# Improving a minibinder against a SUMO-like domain, one variant at a time

The target is a Rad60/SUMO-like domain-containing protein from Cantharellales, and the binder is an 83-residue minibinder.

Target sequence: MPDVKPDIKERKPATQDESEVPDGKVQITVILGEQTFKYAVKPTTAFKKVFETTEKQVAASPGTLRFHYNGQRLRPQQTLEEIEAELDEPVEFHAQLEQIGGA

Starting binder sequence: SMLAYEIERNERRVIAFRAKVENLSEREKLGQMDEYMRIADDVLRLKEAAEASGSPVDKAMAARLMENHIELNQVMNVPYEIQ

Co-folded model of the target and the binder:
Amino acid sequence: MPDVKPDIKERKPATQDESEVPDGKVQITVILGEQTFKYAVKPTTAFKKVFETTEKQVAASPGTLRFHYNGQRLRPQQTLEEIEAELDEPVEFHAQLEQIGGA
Amino acid sequence: SMLAYEIERNERRVIAFRAKVENLSEREKLGQMDEYMRIADDVLRLKEAAEASGSPVDKAMAARLMENHIELNQVMNVPYEIQ
């Protein structure tokens, strides 16, 4: 009858890319230049809140960022489910400042 | 000026907040998200005020505030849960 087992180091190594994503949610990474922003969303969550929160974090006025997934421009009412994102791969959105033409 | 004072105060606030959170775990950083978002709101407000003021000094101070805020963003880059 040994044997007290040590209760340490059962934790996941810190080097893995998988963060603590709540059950039923998918991680989105938004890339804006050198910055990244991570979110956990349900596949049915409209992107509007992702866009608004990203704008807040980068101190950009509402509606001034443009978001793309796989070269396709995203709209605020869309969802991961609607765009048929491949959830077995990292979901990455690319953001950039909305460019206003001419003067 | 009052705007310059507010920008400088918020630069110190950003630096202090970054120091507080930079060694926290992801779960602990998630517990700091409300304050982080309030800081971001204030940074945006001050950046816009500096731009509207037309003052080169205020604009330069706001640019430095933004550089510190960008460093904070990198530290706070943990999966924020959207409801």

The binder meets the target on three connected surfaces. Its helix 2 lies by the target's helix residues T53, K56 and Q57 and the loop A59, A60 and S61. Its helix 3 reaches Q57 and the strand residues Q35 and F37. Its C-terminal loop runs beside the target strand from T36 to V41, close to the loop residues S19 to K25. Nothing here is measured: a model computes both the structures and the effects on binding. Each variant below is built on the reference, the best design so far, and replaces it only if its predicted binding is better.

Variant 1, N77V. Once N77V is made, the interaction with the target is predicted to be preserved, about as in the reference. N77 sits in the binder's C-terminal loop, where its side chain H-bonds to target T36 and to the backbone of T36 and K38. V77 cannot make those bonds, but it packs on both residues. The likely reason for the tie is that greasy contact makes up for the lost polar contact. The reference stays as it was.

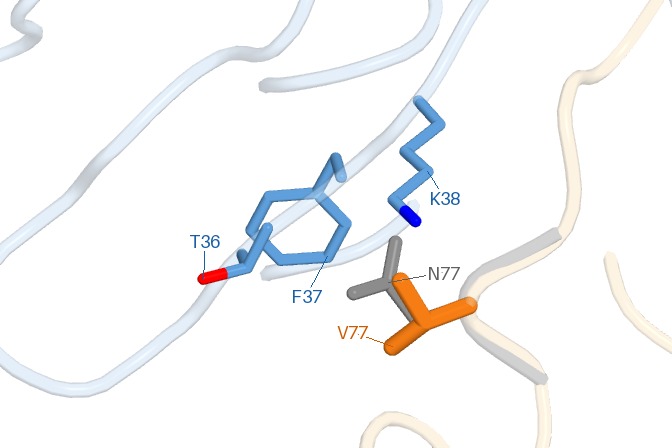
N77V in close-up, with the old side chain in gray, the new one in orange and target residues T36, F37 and K38 in blue. Throughout, dashed lines are the polar contacts of just the one model drawn; the description keeps to bonds found in a majority of the models.

Variant 2, A40V/E81K. Versus the reference, A40V/E81K is predicted to bind about equally well. A40, on helix 2, packs on target K56, and V40 extends that contact to Q57. E81, in the C-terminal loop, forms a salt bridge with target K25 and packs on P22. K81 keeps only P22, as expected when a positive charge replaces a negative one near a lysine. A small gain at 40 may offset a loss at 81, but the pair is not separated. Neither mutation is carried forward.

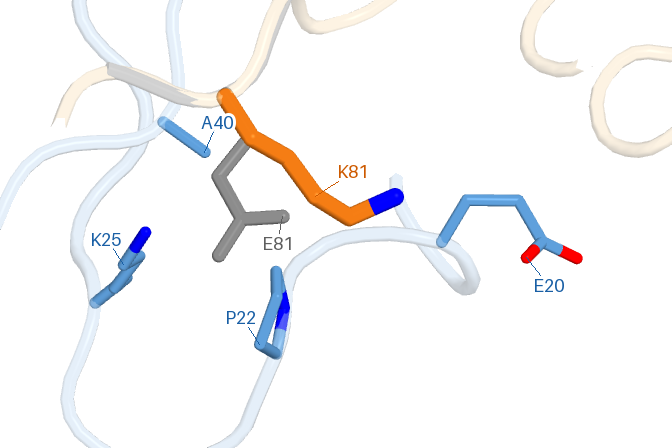
E81K in close-up, near target residues E20, P22, K25 and A40.

Variant 3, E26R/V78W. Predicted binding for E26R/V78W against the target is likely far worse than that of the reference. E26, on helix 2, H-bonds to target S19. R26 turns to E20 instead, with a salt bridge and an H-bond to its backbone, while the neighboring binder residue R27 loses its own salt bridge with E20. One arginine may simply be replacing another at the same acid. V78, in the loop, has only slight contact with target K38, and so does W78. These contacts do not account for so large a drop, and either mutation could be behind it. The reference is unchanged.

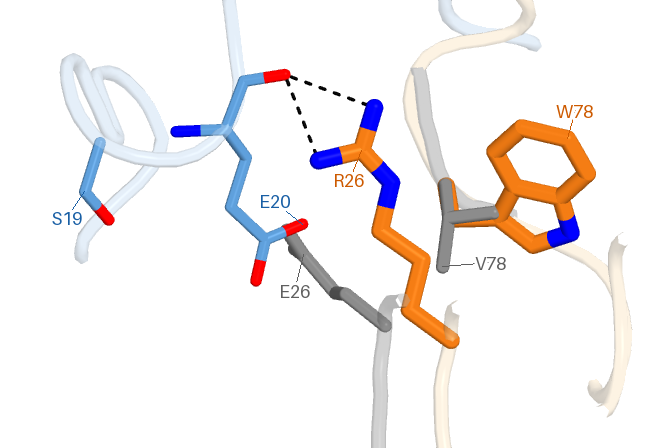
E26R and V78W in close-up, with target residues S19 and E20.

Variant 4, Q83S. Introduced into this binder, Q83S is predicted to be a roughly neutral change for binding. Q83 is the last residue of the chain and only grazes target K25 and T45. S83 is just as peripheral, with K49 now also nearby. The salt bridge between binder R27 and target E20 disappears in this model, yet the prediction hardly moves, which suggests that this surface charge pair carries little weight. Q83 is kept.

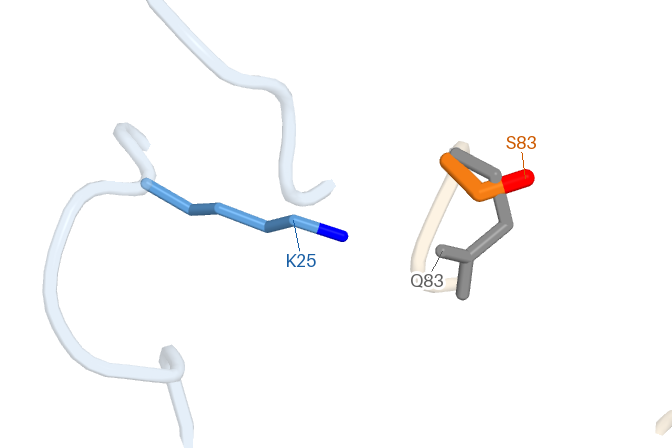
Q83S in close-up, beside target residue K25.

Variant 5, E48H/V78Q. As I read the prediction, E48H/V78Q is a large loss for binding. E48, near the end of helix 2's contact with the target, H-bonds to S61, while V78 lies in the loop with little contact of its own. For this variant the model does not settle on a trustworthy placement of the binder, so no new contacts can be read. H48 may be a poorer partner for S61 than the acid it replaces, but Q78 is equally open to suspicion. Both mutations are dropped.

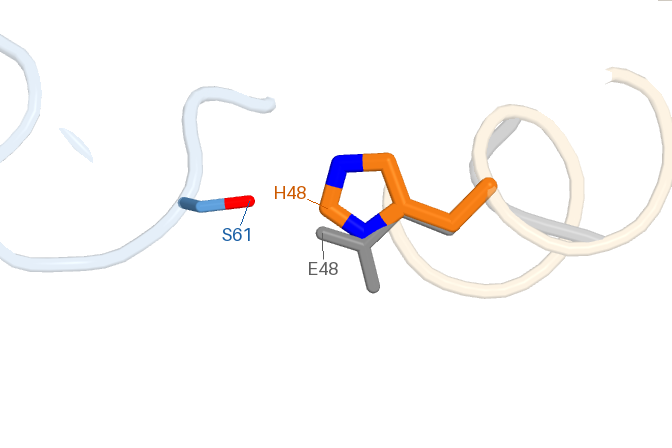
E48H in close-up near target S61, with the variant laid onto the earlier design's pose.

Variant 6, Y80F/V78E. The Y80F/V78E change is predicted to hurt binding badly. Y80, in the C-terminal loop, pairs backbone to backbone with target K38 and A40, and its ring packs on Y39 and T53. Y80F removes only a hydroxyl, whereas V78E puts a charge where a small greasy side chain was. That makes V78E the likelier culprit, though only by inference, because the variant has no reliable pose and the two mutations are never tested apart. The reference stands.

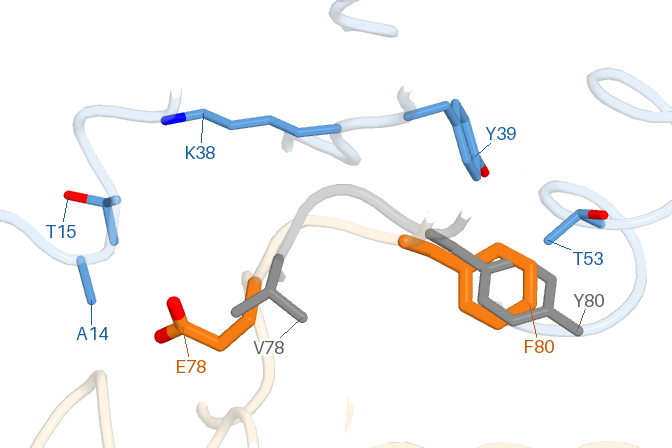
Y80F and V78E in close-up, with target residues A14, T15, K38, Y39 and T53.

Variant 7, L44F. Once L44F is made, the interaction with the target is predicted to be about as strong as in the reference. L44, on helix 2, packs on target A59 and A60, a small greasy patch in the loop after the target's helix. F44 still covers A59 but loses A60. Both side chains are nonpolar, which probably explains why the swap costs so little: the larger ring brings no extra contact, and the patch remains covered. L44 stays in the reference.

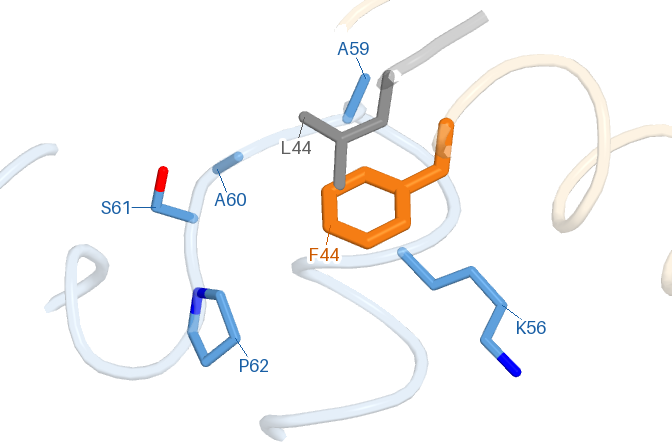
L44F in close-up, with target residues K56, A59, A60, S61 and P62.

Variant 8, N77W. Versus the reference, N77W is predicted to bind far worse. The mutation returns to the loop position where N77 H-bonds to T36 and K38 on the target strand. With W77 the model finds no binding arrangement it can trust, so the new contacts are unknown. Valine also lacks asparagine's H-bonds and is tolerated here, so the missing bonds alone are unlikely to be the problem. Tryptophan's bulk is the more plausible cause. N77 is retained.

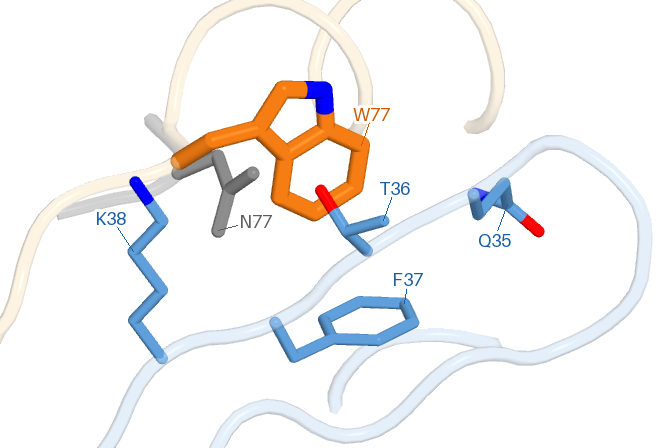
N77W in close-up, against target residues Q35, T36, F37 and K38.

Variant 9, N77Y/V78D. Predicted binding for N77Y/V78D is likely far worse than that of the reference. The mutations fall side by side in the loop: N77 is bonded to the target strand, and V78 lies beside it with slight contact to K38. Again the pose is too uncertain to say what Y77 or D78 touches. Another large aromatic ring at 77 may be too bulky, in line with N77W, but the new charge at 78 could contribute as much or more. Neither mutation is kept.

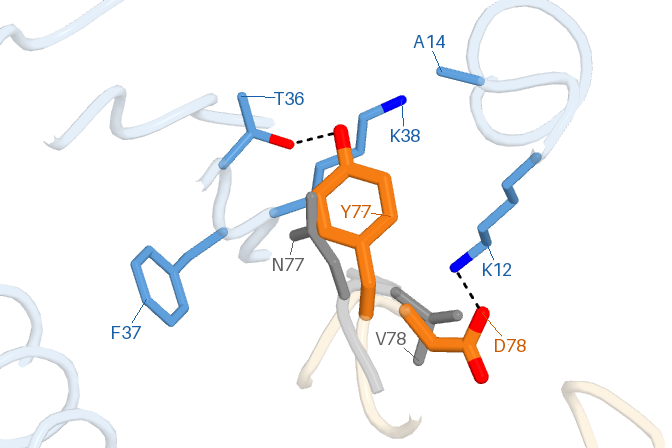
N77Y and V78D in close-up, with target residues K12, A14, T36, F37 and K38.

Variant 10, E26D/N73D. Introduced into this binder, E26D/N73D is predicted to be a severe setback for binding. E26 on helix 2 H-bonds to target S19; the shorter D26 loses that bond and lies close to the like-charged E20. N73 on helix 3 H-bonds to target Q35 and to the backbone of Q57, and packs on F37. D73 keeps Q35 and F37 but loses Q57. Swapping a neutral amide for a charged acid is a likely part of the cost, though the contacts cannot divide the blame between the two sites. The reference is not replaced.

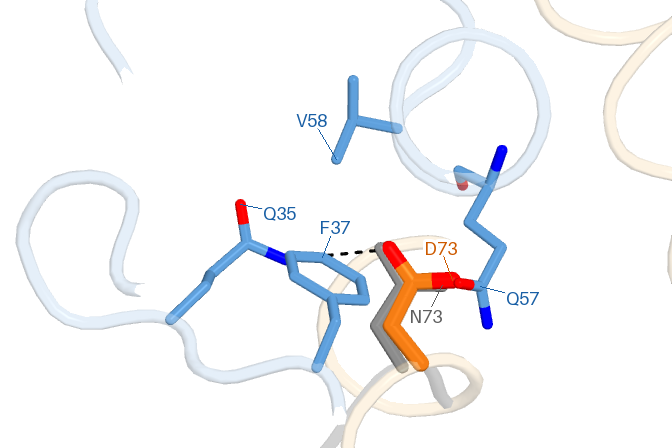
N73D in close-up, with target residues Q35, F37, Q57 and V58.

Variant 11, M66L/I70V. As I read the prediction, M66L/I70V is a gain for binding. Both residues are on helix 3. M66 packs on target A59, while L66 only brushes it. I70 scarcely meets target Q35, while V70 packs on it. The new contact at 70 may explain the gain, since the contact at 66 shrinks, but the mutations come together and neither can claim the credit alone. The salt bridge from binder R27 to target E20 is lost here too, without spoiling the result. M66L/I70V becomes the new reference, and both mutations are carried forward.

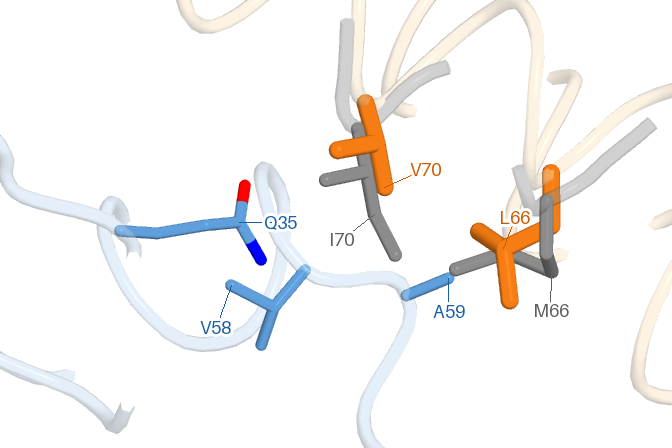
M66L and I70V in close-up, with target residues Q35, V58 and A59.

Variant 12, M37E/L66P. The M37E/L66P change is predicted to hurt binding badly. M37, on helix 2, packs on target T53, K56 and Q57. L66, on helix 3, is the residue just introduced and touches A59 only lightly. The model offers no dependable pose, so the fate of these contacts is unclear. Proline usually disrupts a helix when placed within it, so L66P may disturb the binder itself. Replacing greasy M37 with a charged residue could add to the harm. M37 and L66 both stay.

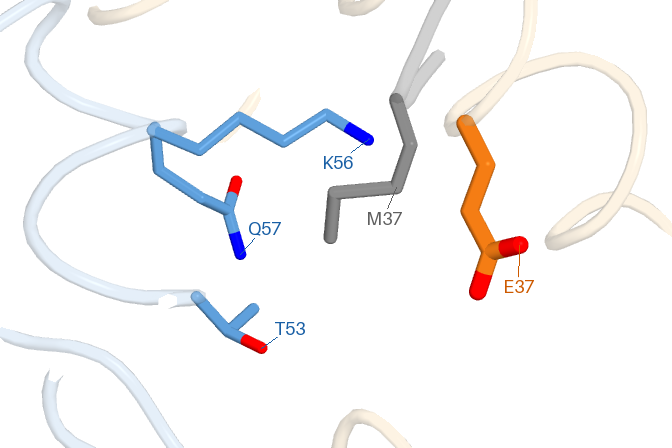
M37E in close-up, with target residues T53, K56 and Q57.

Variant 13, N73K. Once N73K is made, the interaction with the target is predicted to be strongly undermined. N73 on helix 3 links target Q35 and the backbone of Q57 while packing on F37. K73 still packs on F37 and gains an H-bond to the backbone of T36, but it loses both Q35 and Q57. A long, charged side chain seems a poor substitute for a compact, neutral amide. The Q57 bond is also missing with D73, which hints that it matters. Nearby, V70 no longer packs on Q35. N73 remains.

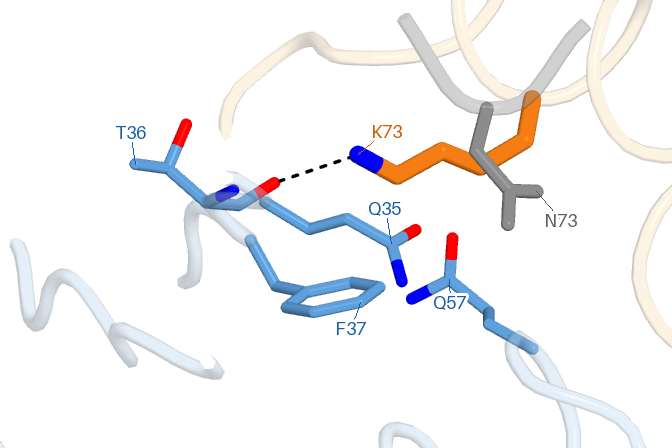
N73K in close-up, with target residues Q35, T36, F37 and Q57.

Variant 14, P79V. Versus the reference, P79V is predicted to bind about equally well. P79 is in the C-terminal loop and packs on target K38. V79 widens that contact to Y39 and A40, along the same strand. Meanwhile the neighboring N77 loses its H-bonds to the backbone of T36 and K38. The probable explanation is a trade, with extra greasy contact at 79 paid for by polar contact at 77. P79 is kept for now.

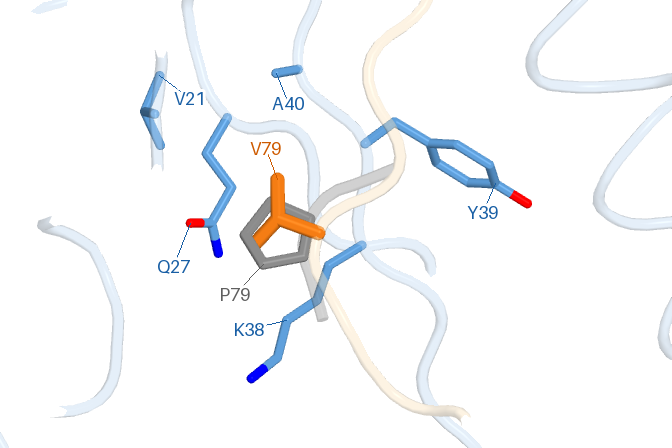
P79V in close-up, with target residues V21, Q27, K38, Y39 and A40.

Variant 15, P79D/I82M. Predicted binding for P79D/I82M is likely far worse than that of the reference. D79 still packs on target K38, as P79 does. I82, near the end of the loop, packs on Y39, V41 and K49 and uses its backbone to H-bond with K25 and A40. M82 keeps all of this and also reaches V50 and T53. On contacts alone, then, the sites look sound, and the size of the loss is unexplained. Some contacts elsewhere weaken, including that of binder D41 with target K56. Neither mutation is adopted.

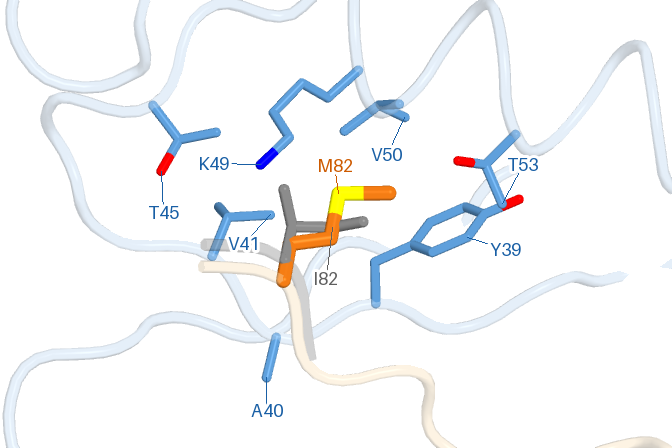
I82M in close-up, with target residues Y39, A40, V41, T45, K49, V50 and T53.

Variant 16, P79L. Introduced into this binder, P79L is predicted to be an improvement for binding. Where P79 packs on target K38 alone, L79 spreads over S19, V21, Q27, K38, Y39 and A40, joining the loop to the strands. Leucine is larger and greasier than proline and reaches farther than valine, which probably explains the gain. It comes even though binder residues A40 and D41 lose their packing on target K56. This mutation stands alone, so the predicted benefit belongs to it. P79L joins M66L/I70V in the new reference.

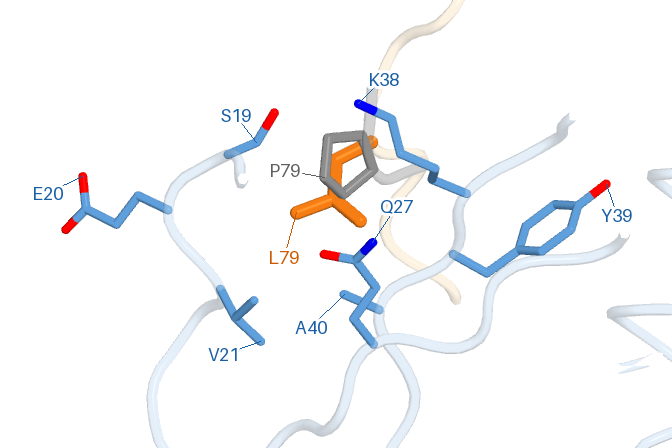
P79L in close-up, with target residues S19, E20, V21, Q27, K38, Y39 and A40.

Variant 17, Y80T. As I read the prediction, Y80T is close to a non-event for binding. T80 keeps the backbone pairing with target K38 and A40 and still packs on Y39, losing only the contact with T53. The likely lesson is that the backbone does much of the work at this position, so a smaller side chain is tolerated. It also adds to the suspicion that V78E, rather than Y80F, does the damage in their shared variant. Y80 is retained.

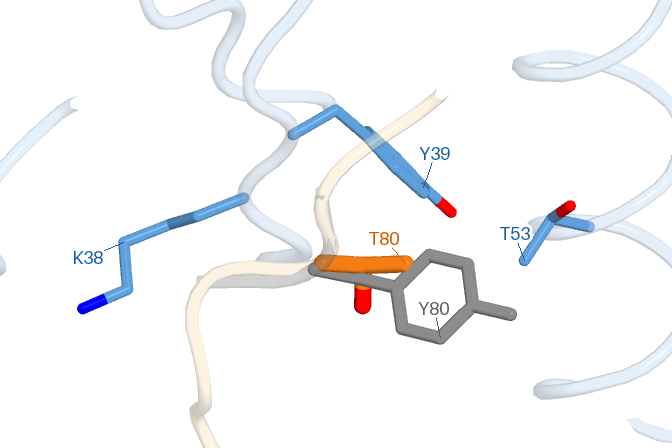
Y80T in close-up, with target residues K38, Y39 and T53.

Variant 18, V70W/L79E. The V70W/L79E change is predicted to hurt binding. On helix 3, W70 still packs on target Q35, and its backbone now H-bonds to that residue. In the loop, E79 holds on to K38, Y39 and A40 but gives up S19, V21 and Q27. A charged side chain is a poor match for greasy V21, so L79E is a reasonable suspect, although the bulk of W70 cannot be ruled out. V70 and L79 both stay.

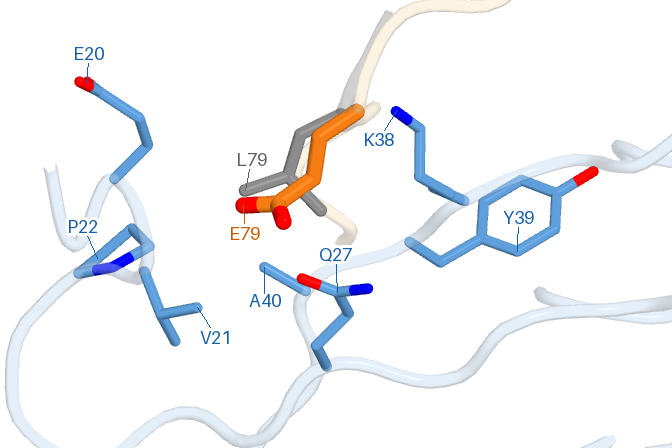
L79E in close-up, with target residues E20, V21, P22, Q27, K38, Y39 and A40.

Variant 19, V70N/L79F. Once V70N/L79F is made, the interaction with the target is predicted to be heavily undermined. N70 now barely meets target Q35, on which V70 packs. F79 remains well buried against E20, V21, Q27, K38 and Y39, but loses S19 and A40. Binder D41 even regains its salt bridge with target K56. Polar N70 may be the weaker replacement, yet the contacts do not explain so large a loss, and the two sites are not separated. The reference keeps V70 and L79.

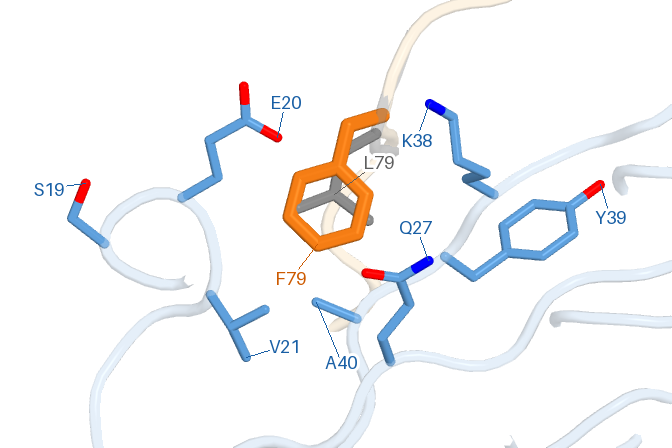
L79F in close-up, with target residues S19, E20, V21, Q27, K38, Y39 and A40.

The best design overall is therefore the start plus M66L/I70V/P79L, and its binding is predicted to be far better than that of the start.

Final binder sequence: SMLAYEIERNERRVIAFRAKVENLSEREKLGQMDEYMRIADDVLRLKEAAEASGSPVDKAMAARLLENHVELNQVMNVLYEIQ

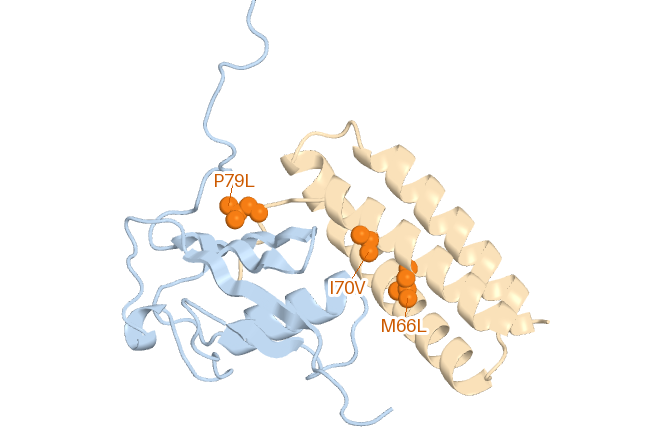
The whole final complex, with the target in pale blue, the binder in pale orange and the side chains that differ from the start as orange spheres.

What does this target want from a binder? The predictions favor a C-terminal loop that pairs with the target strand through its backbone, as residues 80 and 82 do with K38 and A40. Beside that pairing, position 79 favors a leucine that covers V21, Y39 and their neighbors. Valine only matches proline there, and the variants with aspartate, glutamate or phenylalanine all do worse, each alongside a second mutation. Position 77 accepts asparagine or valine but not tryptophan, so large side chains are best avoided. Position 78 is best left as valine: every variant that changes it is predicted to fare far worse, though always with a partner mutation.

On helix 3, position 73 favors a neutral asparagine that can bond to Q35 and to the backbone of Q57; lysine fails there alone, and aspartate fails in company. Valine at 70 appears to suit Q35, but its benefit is never separated from that of leucine at 66. On helix 2, a greasy residue at 44 suits the alanine patch, and methionine at 37 is the safer choice beside T53 and Q57. E26 and E48, which bond to S19 and S61, also look worth keeping, though the evidence comes only from paired changes. The salt bridges at the edge seem less critical: the one from R27 to E20 can vanish without a predicted penalty, and losing the one from E81 to K25 is tolerated when A40V is present.